The target was the molybdopterin synthase sulfur carrier subunit from Acidobacteriota.

Target sequence: MLMRIKIPPPLRKFTGGLETVEVSAGNLNELFEALEGQFSGIKEGLANPDGTPKRFINIYVNDEDIRFLGGAGYAFREGDEILLIPAIAGGSGPSTALPSTSLRDGERSRTVRACGGPPARVRLL

Starting minibinder sequence: MPPLSKRQVLRLFDELERRIRRLMRRLGPDNRSAFGFFLENLRVFRDNLERSGGEAATREAQETVEFFFDVFRRLTRAARRREREARRRQ

Predicted complex (target, then binder):
């Protein structure tokens, strides 16, 4: 089934900055494998070695938590939209913080009403 | 969209947490648990930002909290829909 995956910002280093990608998969395990096949390293942030989601990973299908849809047994449908919420391992990465790596190219896809209603009046110090 | 200071981004994380907790108090147990992992993730991102330095960390955190606000809005609609379904089964 062809599906759209919304990539959260912490995982966009694996997709080269893409915010949405398309993959074909029938179930959760196939989804993780398809993502890894297209984006080397992305599965490490999503799944345990046995293919199960990491403990703090949330997966939403059309805005429903996949656990309410049958979990790993859910059969994806054509046109499903998947949201991934990764676990963050903290800053244990070996990166010496190449802080300029993928600095904004200035053309980041905007979220409409990005903060959903935070006051625009949050003052700068 | 405009670049925010580290402190402003931290305030956005705190505001989102307050909204999540407020919603959780109104939800039934099953719907409340759906937000528990989301809330835990939010705290990890906030704590990492608080301990970090540099503009790159702040920019990534700002994009992330903006994404989490959008996720929260979507999940709120789904939770309210499930609450309506649950009440109809009574």
């Amino acid at each position: 089934m062809l599906m759209r995956i919304k990539i959260p910002p912490p995982l966009r280093k694996f997709t080269g900055g893409l915010e949405t990608v398309e993959v074909s998969a029938g179930n959760l395990n196939e989804l993780f494998e398809a993502l890894e096949g297209q984006f080397s390293g992305i599965k490490e942030g999503l799944a345990n070695p046995d293919g199960t989601p990491k403990r703090f990973i949330n997966i939403y299908v059309n805005d429903e938590d996949i656990r309410f849809l049958g979990g790993a047994g859910y059969a994806f449908r054509e046109g499903d939209e998947i949201l991934l919420i990764p676990a963050i391992a903290g800053g244990s990465g070996p990166s010496t913080a190449l802080p300029s790596t993928s600095l904004r190219d200035g053309e980041r896809s905007r979220t409409v009403r990005a903060c959903g209603g935070p006051p625009a009046r949050v003052r700068l110090l | 969209m405009p670049p925010l200071s580290k402190r402003q981004v931290l305030r956005l994380f705190d505001e989102l947490e307050r909204r999540i907790r407020r919603l959780m108090r109104r939800l039934g147990p099953d719907n409340r648990s759906a937000f528990g992992f989301f809330l835990e993730n939010l705290r990890v991102f906030r704590d990492n930002l608080e301990r970090s330095g540099g503009e790159a960390a702040t920019r990534e955190a700002q994009e992330t909290v903006e994404f989490f606000f959008d996720v929260f809005r979507r999940l709120t609609r789904a939770a309210r829909r499930r609450e309506r379904e649950a009440r109809r089964r009574q």

All structures and outcomes described here were computed rather than measured, by predicting each complex and scoring its interface.

## Round 1: positions 59 and 78

In the binder's third helix, arginine 59 was mutated to glutamate and alanine 78 to leucine. Arg59 had no consistent partner, while Ala78 grazed the target's Asp63 and Glu64. The variant scored about level with the starting design, which remained the reference.

Glu59 found no partner either. Leu78 rested against target Asp63, but the binder shifted and its Arg81 lost a salt bridge to target Glu64, so gains and losses may have cancelled.

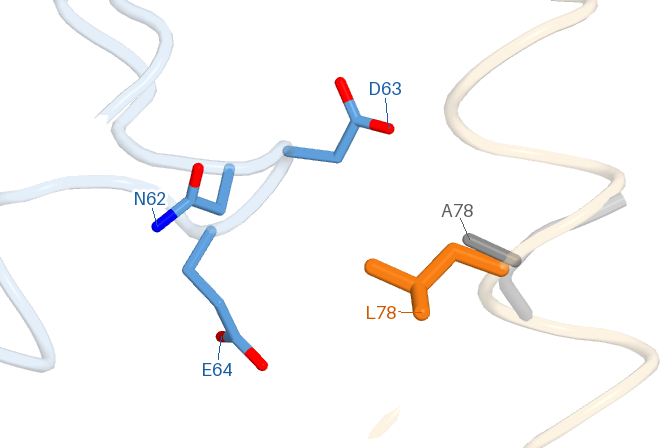
Alanine 78 (gray) to leucine (orange), with target Asn62, Asp63 and Glu64 in blue. Dashes in these pictures mark polar contacts in a single prediction; only those that persist from model to model count as bonds in the text.

## Round 2: position 68

Binder phenylalanine 68, which lay against target Ile85 from the third helix, was changed to leucine. This design was far superior by the score and became the reference.

Leu68 kept the Ile85 contact. In the adjusted pose, binder Phe37 and Asn41 gained hydrogen bonds to target Asn58, and binder Phe45 reached Ile85, although contacts with target Phe56 and Pro86 were lost. The smaller hydrophobic side chain probably let the neighboring helix settle more favorably.

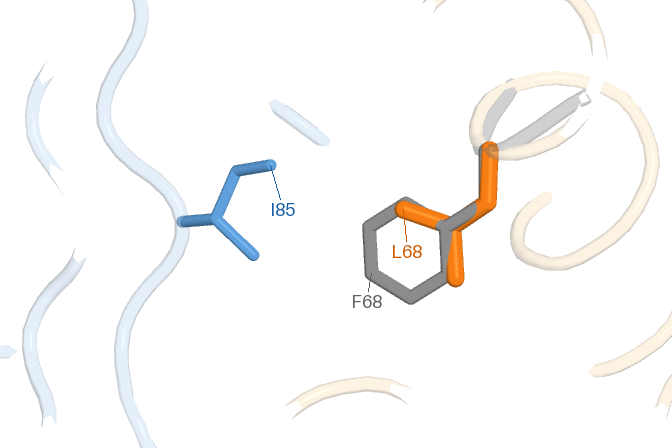
Phenylalanine 68 to leucine, beside target Ile85.

## Round 3: position 34

In the binder's second helix, alanine 34, which touched target Phe68, was mutated to arginine. The result was superior by the score, and the mutation was carried forward.

Arg34 still met Phe68 and added a salt bridge to target Glu64, as did binder Arg82. Arginine likely suited this spot because its long side chain can lie along an aromatic ring while offering a positive charge to a nearby acid.

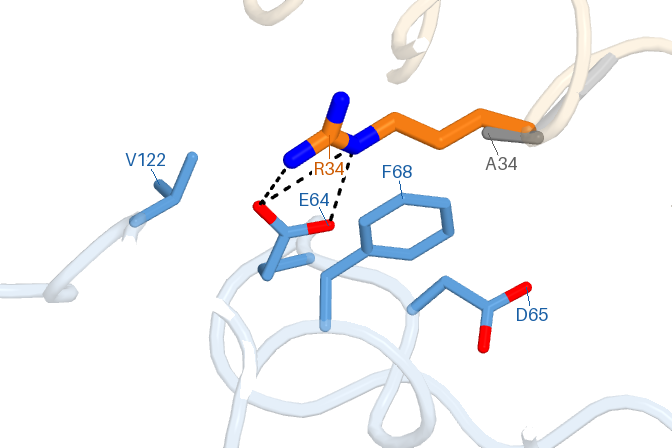
Alanine 34 to arginine, with target Glu64, Asp65 and Phe68.

## Round 4: position 37

Binder phenylalanine 37 was changed to isoleucine. It had leaned on target Arg67 and Phe68 and made a backbone hydrogen bond with target Asn58. By the score, the variant was far inferior to the reference.

Ile37 merely touched Asn58, and the displaced binder lost contacts with target Ile85 and Ala87. A shorter, branched side chain apparently could not replace the broad face of the ring.

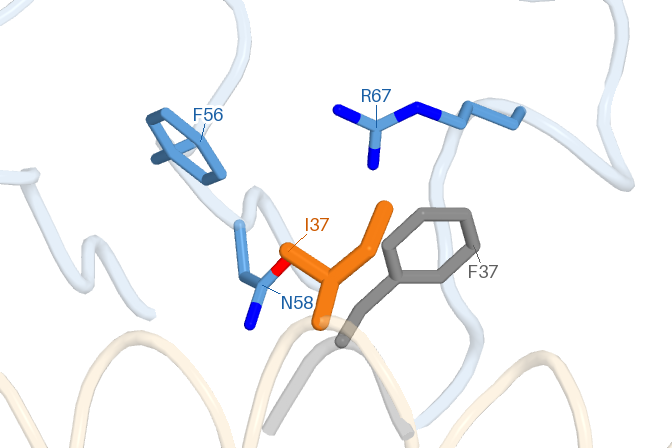
Phenylalanine 37 to isoleucine, with target Phe56, Asn58 and Arg67.

## Round 5: position 45

Binder phenylalanine 45, nestled against target Pro10, Ile85 and Pro86, was mutated to tyrosine. The score was essentially unchanged, and the reference stood.

Tyr45 kept Pro10 and hydrogen-bonded to the Pro86 backbone, but no longer lay against Ile85. The polar gain may have only offset the lost nonpolar contact.

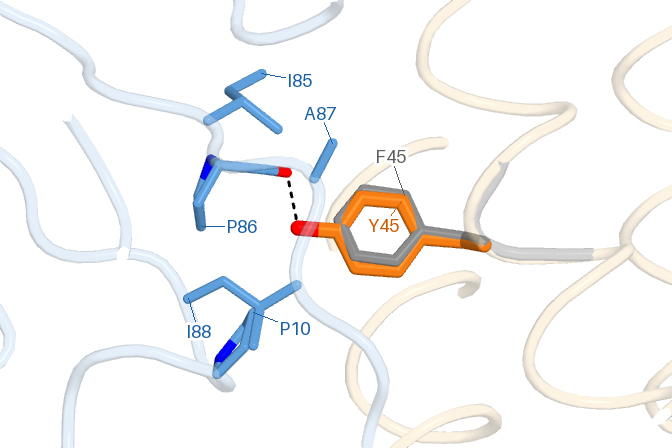
Phenylalanine 45 to tyrosine, with target Pro10 and Ile85 through Ile88.

## Round 6: position 68

Binder leucine 68, in contact with target Ile85, was changed to serine. This proved inferior by the score, so leucine stayed.

Ser68 had no lasting contact with the target, and binder Asn41 and Phe45 also came away from Ile85. Together with round 2, this suggested a preference for a medium-sized hydrophobic residue, with phenylalanine too bulky and serine too small or polar.

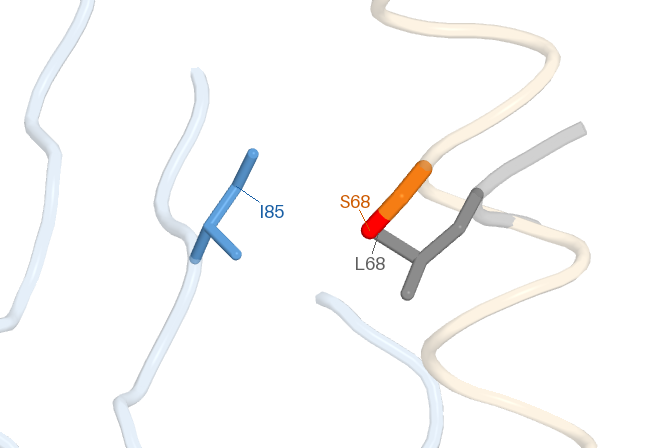
Leucine 68 to serine, beside target Ile85.

## Round 7: position 38

Binder phenylalanine 38, which only brushed target Asn58, Tyr60 and Ile85, was mutated to tyrosine. The two designs were comparable by the score, and the reference was kept.

Tyr38 skimmed the same residues. There seemed to be room for the hydroxyl, but little for it to gain.

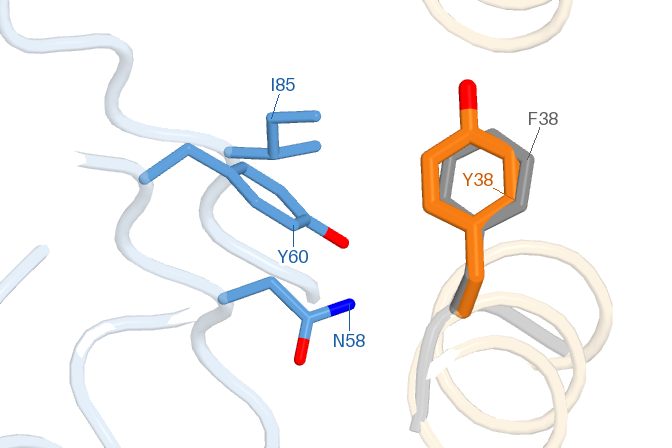
Phenylalanine 38 to tyrosine, with target Asn58, Tyr60 and Ile85.

## Round 8: position 38

The same lightly engaged phenylalanine 38 was changed to glutamine. The variant was inferior by the score and was set aside.

Gln38 grazed target Asn58 and Tyr60 but not Ile85. Other contact changes matched those seen with tyrosine, so they did not explain the decline. An aromatic ring here may have filled space or supported neighboring binder residues.

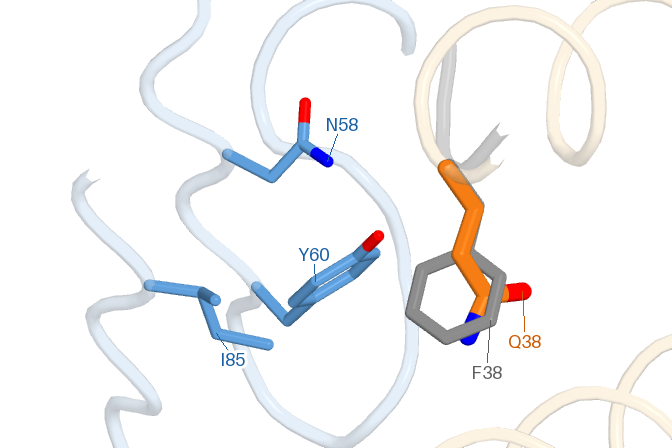
Phenylalanine 38 to glutamine, with target Asn58, Tyr60 and Ile85.

## Round 9: position 41

Binder asparagine 41 was mutated to tyrosine. It had hydrogen-bonded to the target backbone at Phe56 and Pro86, and touched Asn58 and Ile85. The score placed this variant as far inferior to the reference.

Tyr41 kept the Pro86 bond and lay along target Ile85 to Ala87, but the Phe56 bond vanished, and binder Val44 and Phe45 lost contacts. The compact amide probably bridged the two target loops in a way that a bulky ring could not.

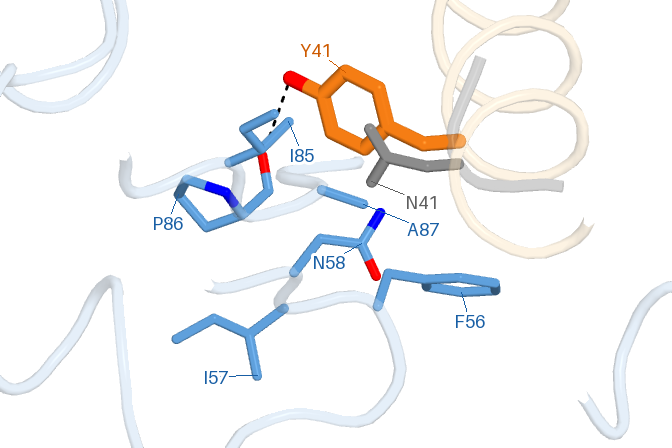
Asparagine 41 to tyrosine, with target Phe56, Asn58, Ile85, Pro86 and Ala87.

## Round 10: positions 33 and 63

Binder serine 33 was changed to leucine and glutamate 63 to arginine. Ser33 had just reached target Phe68, and Glu63 had rested on target Pro9. Far superior by the score, the double mutant became the reference.

Leu33 sat against target Phe68, Pro118 and Pro119, while Arg63 stayed on Pro9. Covering the nonpolar patch around Phe68 was a plausible source of the gain, although this round could not separate the two mutations.

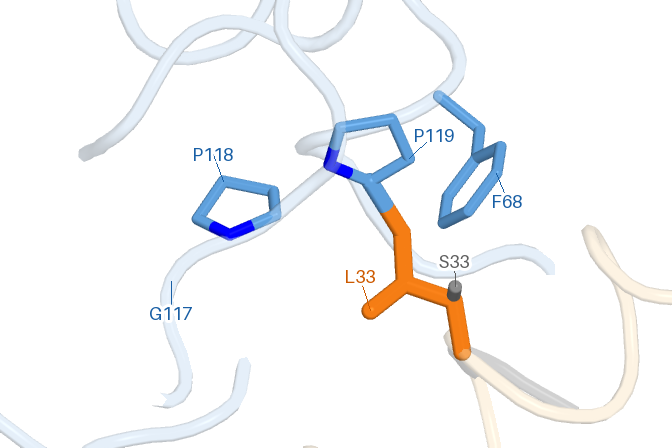
Serine 33 to leucine, with target Phe68, Pro118 and Pro119.

## Round 11: positions 63 and 71

Binder arginine 63, on target Pro9, was returned to glutamate, and valine 71, on target Leu83, was changed to threonine. The score hardly moved, and neither mutation was kept.

Glu63 still met Pro9, whereas Thr71 only skimmed target Leu83 and Ile85. Unless the mutations compensated for each other, the charge at position 63 mattered little, which pointed tentatively to Leu33 for the previous gain.

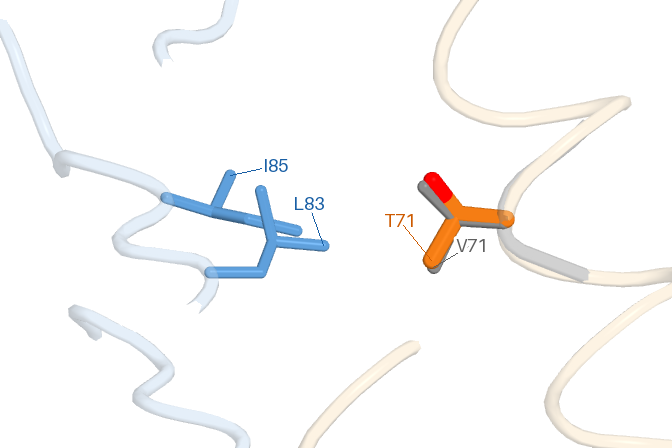
Valine 71 to threonine, with target Leu83 and Ile85.

## Round 12: positions 44 and 67

Binder valine 44 was mutated to isoleucine and phenylalanine 67 to tyrosine. Val44 had touched target Phe56 and Ala87, and Phe67 had covered target Lys6, Pro8, Pro9 and Leu83. The pair was inferior by the score and was dropped.

Ile44 made no consistent contact. Tyr67 kept the prolines and hydrogen-bonded to the backbone of target Leu84, but left Lys6 and Leu83. Lost packing at either position could have been responsible.

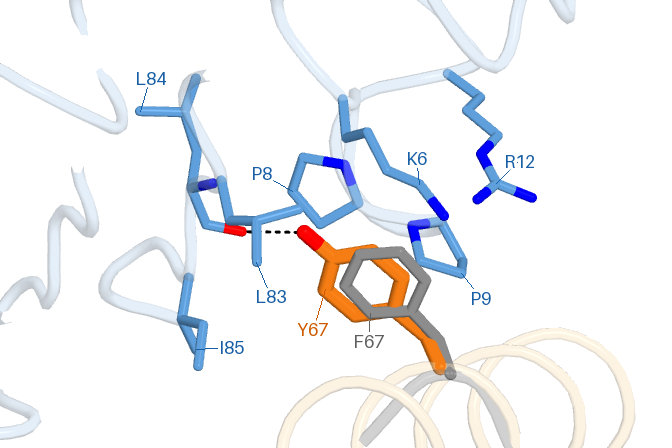
Phenylalanine 67 to tyrosine, with target Lys6, Pro8, Pro9, Leu83 and Leu84.

## Round 13: position 63

Binder arginine 63, lying against target Pro9, was changed to lysine. A near tie in the score left the reference in place.

Lys63 touched Pro9 just as arginine and glutamate had. The contact likely relied on the hydrocarbon stem these residues share, more than on their charged tips.

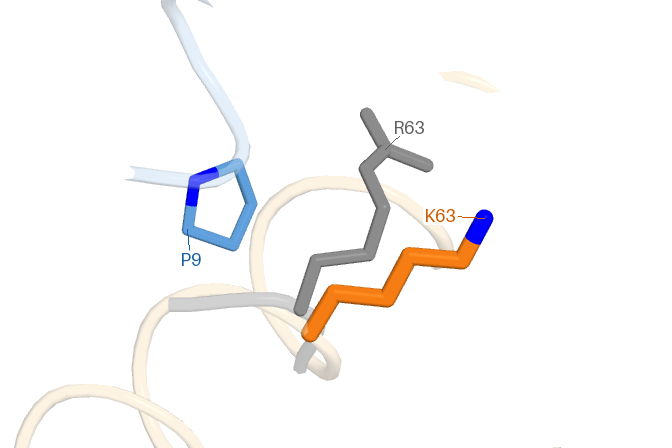
Arginine 63 to lysine, beside target Pro9.

## Round 14: position 45

The mutation of phenylalanine 45 to tyrosine was repeated on the newer reference, where the ring still met target Pro10, Ile85 and Pro86. It was neither superior nor inferior by the score, and phenylalanine stayed.

Tyr45 touched target Pro10, Pro86 and Ala87, again trading Ile85 for a hydrogen bond to the Pro86 backbone. Either aromatic ring appeared to serve among these prolines.

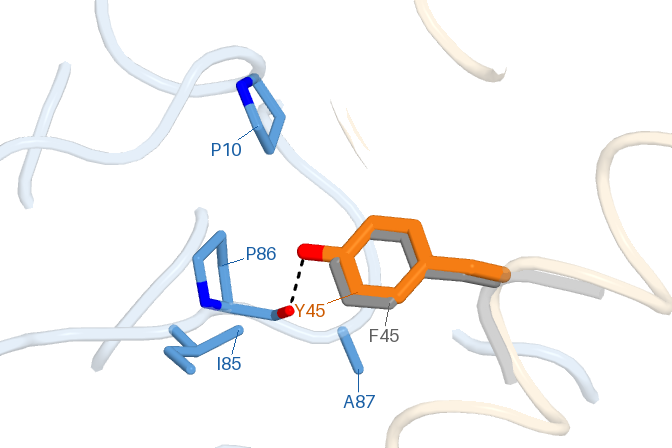
Phenylalanine 45 to tyrosine, with target Pro10, Ile85, Pro86 and Ala87.

## Round 15: position 33

Binder leucine 33, set against target Phe68, Pro118 and Pro119, was mutated to isoleucine. The variant scored on a par with the reference and did not replace it.

Ile33 held only the Phe68 contact. Hydrophobic contact with that ring may therefore have mattered more than reaching the prolines.

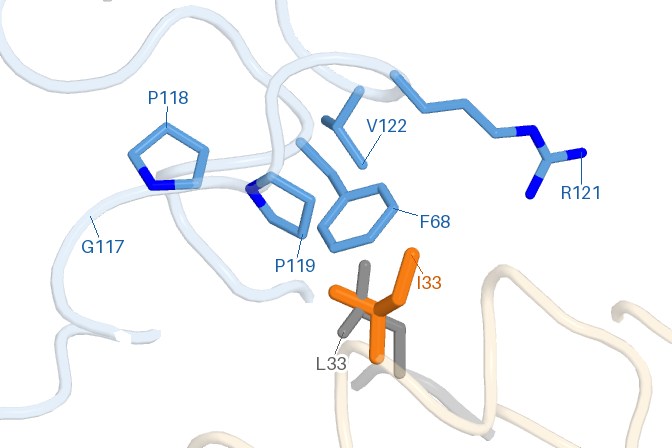
Leucine 33 to isoleucine, with target Phe68, Pro118 and Pro119.

## Round 16: position 78

Binder alanine 78, at the fringe of target Asp63, was changed to glutamate. The score showed no clear difference, so alanine was retained.

Glu78 put a negative charge near Asp63, and binder Arg74 lost its salt bridge to target Glu81. These contacts did not explain the absence of a penalty, though a flexible side chain at an interface edge can be screened by water.

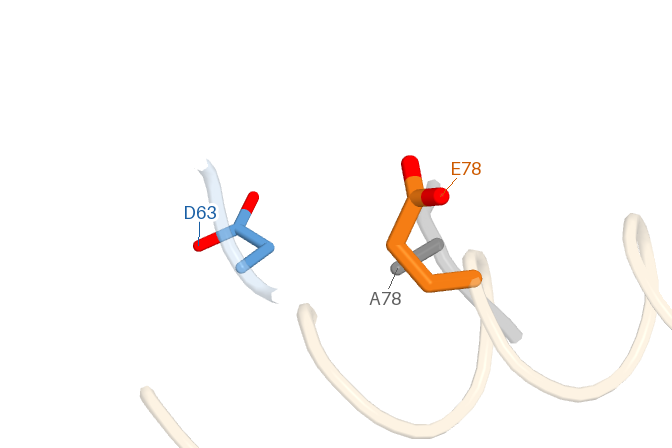
Alanine 78 to glutamate, beside target Asp63.

## Round 17: position 33

Binder leucine 33, the partner of target Phe68, Pro118 and Pro119, was mutated to proline. The outcome was far inferior by the score, and leucine remained.

Pro33 scarcely reached Phe68, and binder Asp30 also lost contact with that ring. Like serine, proline probably covered too little of it. Proline also lacks a backbone amide hydrogen and may have disturbed the second helix.

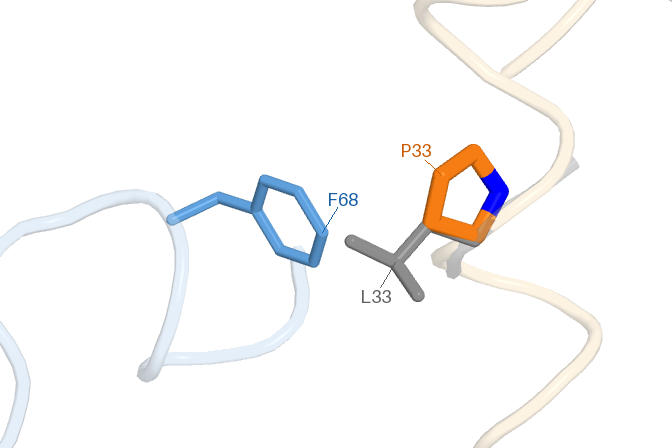
Leucine 33 to proline, beside target Phe68.

## Round 18: position 67

Binder phenylalanine 67, which covered target Lys6, Pro8, Pro9 and Leu83, was changed to tyrosine on its own. By the score it was inferior, and the reference held.

Tyr67 again bonded to the backbone of target Leu84 while giving up Lys6 and Leu83, and binder Thr64 left target Pro10. The hydrogen bond apparently did not repay the lost packing. This mutation alone could thus account for round 12, leaving the effect of Ile44 unresolved.

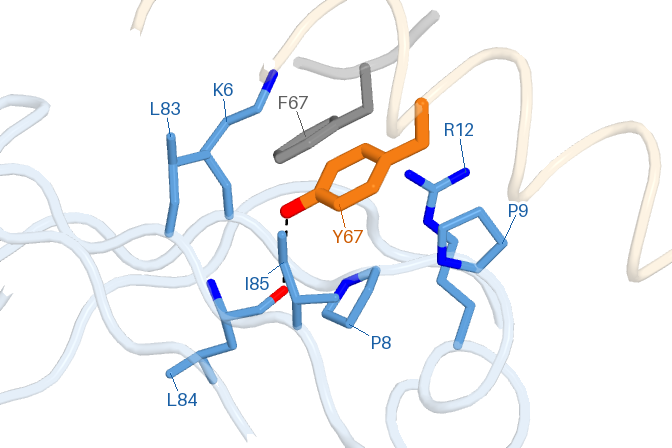
Phenylalanine 67 to tyrosine, with target Lys6, Pro8, Pro9, Leu83 and Leu84.

## The resulting design

The best design was the reference from round 10, far superior to the start by the score and with a confidently predicted interface. It carried serine 33 to leucine, alanine 34 to arginine, glutamate 63 to arginine and phenylalanine 68 to leucine.

Final sequence: MPPLSKRQVLRLFDELERRIRRLMRRLGPDNRLRFGFFLENLRVFRDNLERSGGEAATREAQRTVEFLFDVFRRLTRAARRREREARRRQ

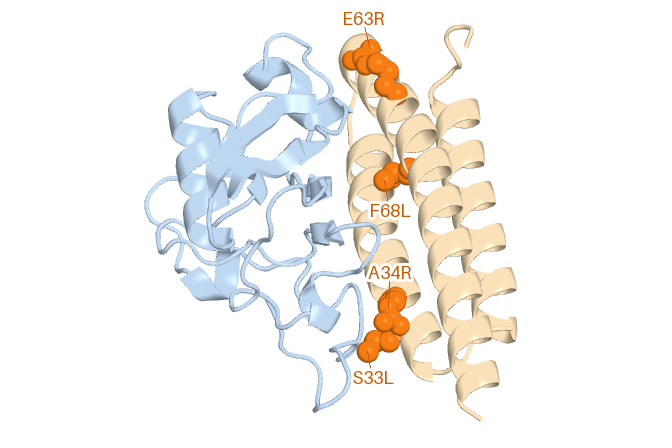
The final complex, with the target pale blue, the binder pale orange and side chains that differ from the start as orange spheres.

On the binder's second helix, the predictions favored leucine or isoleucine at position 33 against target Phe68, and arginine at 34 to pair with target Glu64. They also favored phenylalanine at 37 against target Arg67, asparagine at 41 to bridge the target backbone at Phe56 and Pro86, and aromatic rings at 38 and 45.

On the third helix, they favored phenylalanine at 67 over target Pro8, Pro9 and Leu83, and leucine at 68 against target Ile85. Binder Arg74 and Arg82 met the target's acidic Asp63, Glu64 and Glu81, but were never varied. Binder positions 63 and 78 tolerated the substitutions tried.

For predicted affinity, the binder residues to avoid were proline at 33, isoleucine at 37, glutamine at 38, tyrosine at 41 or 67, and either phenylalanine or serine at 68. Overall, the models favored hydrophobic side chains sized to their sites around a compact polar bridge, and did not reward hydrogen bonds gained at the expense of packing.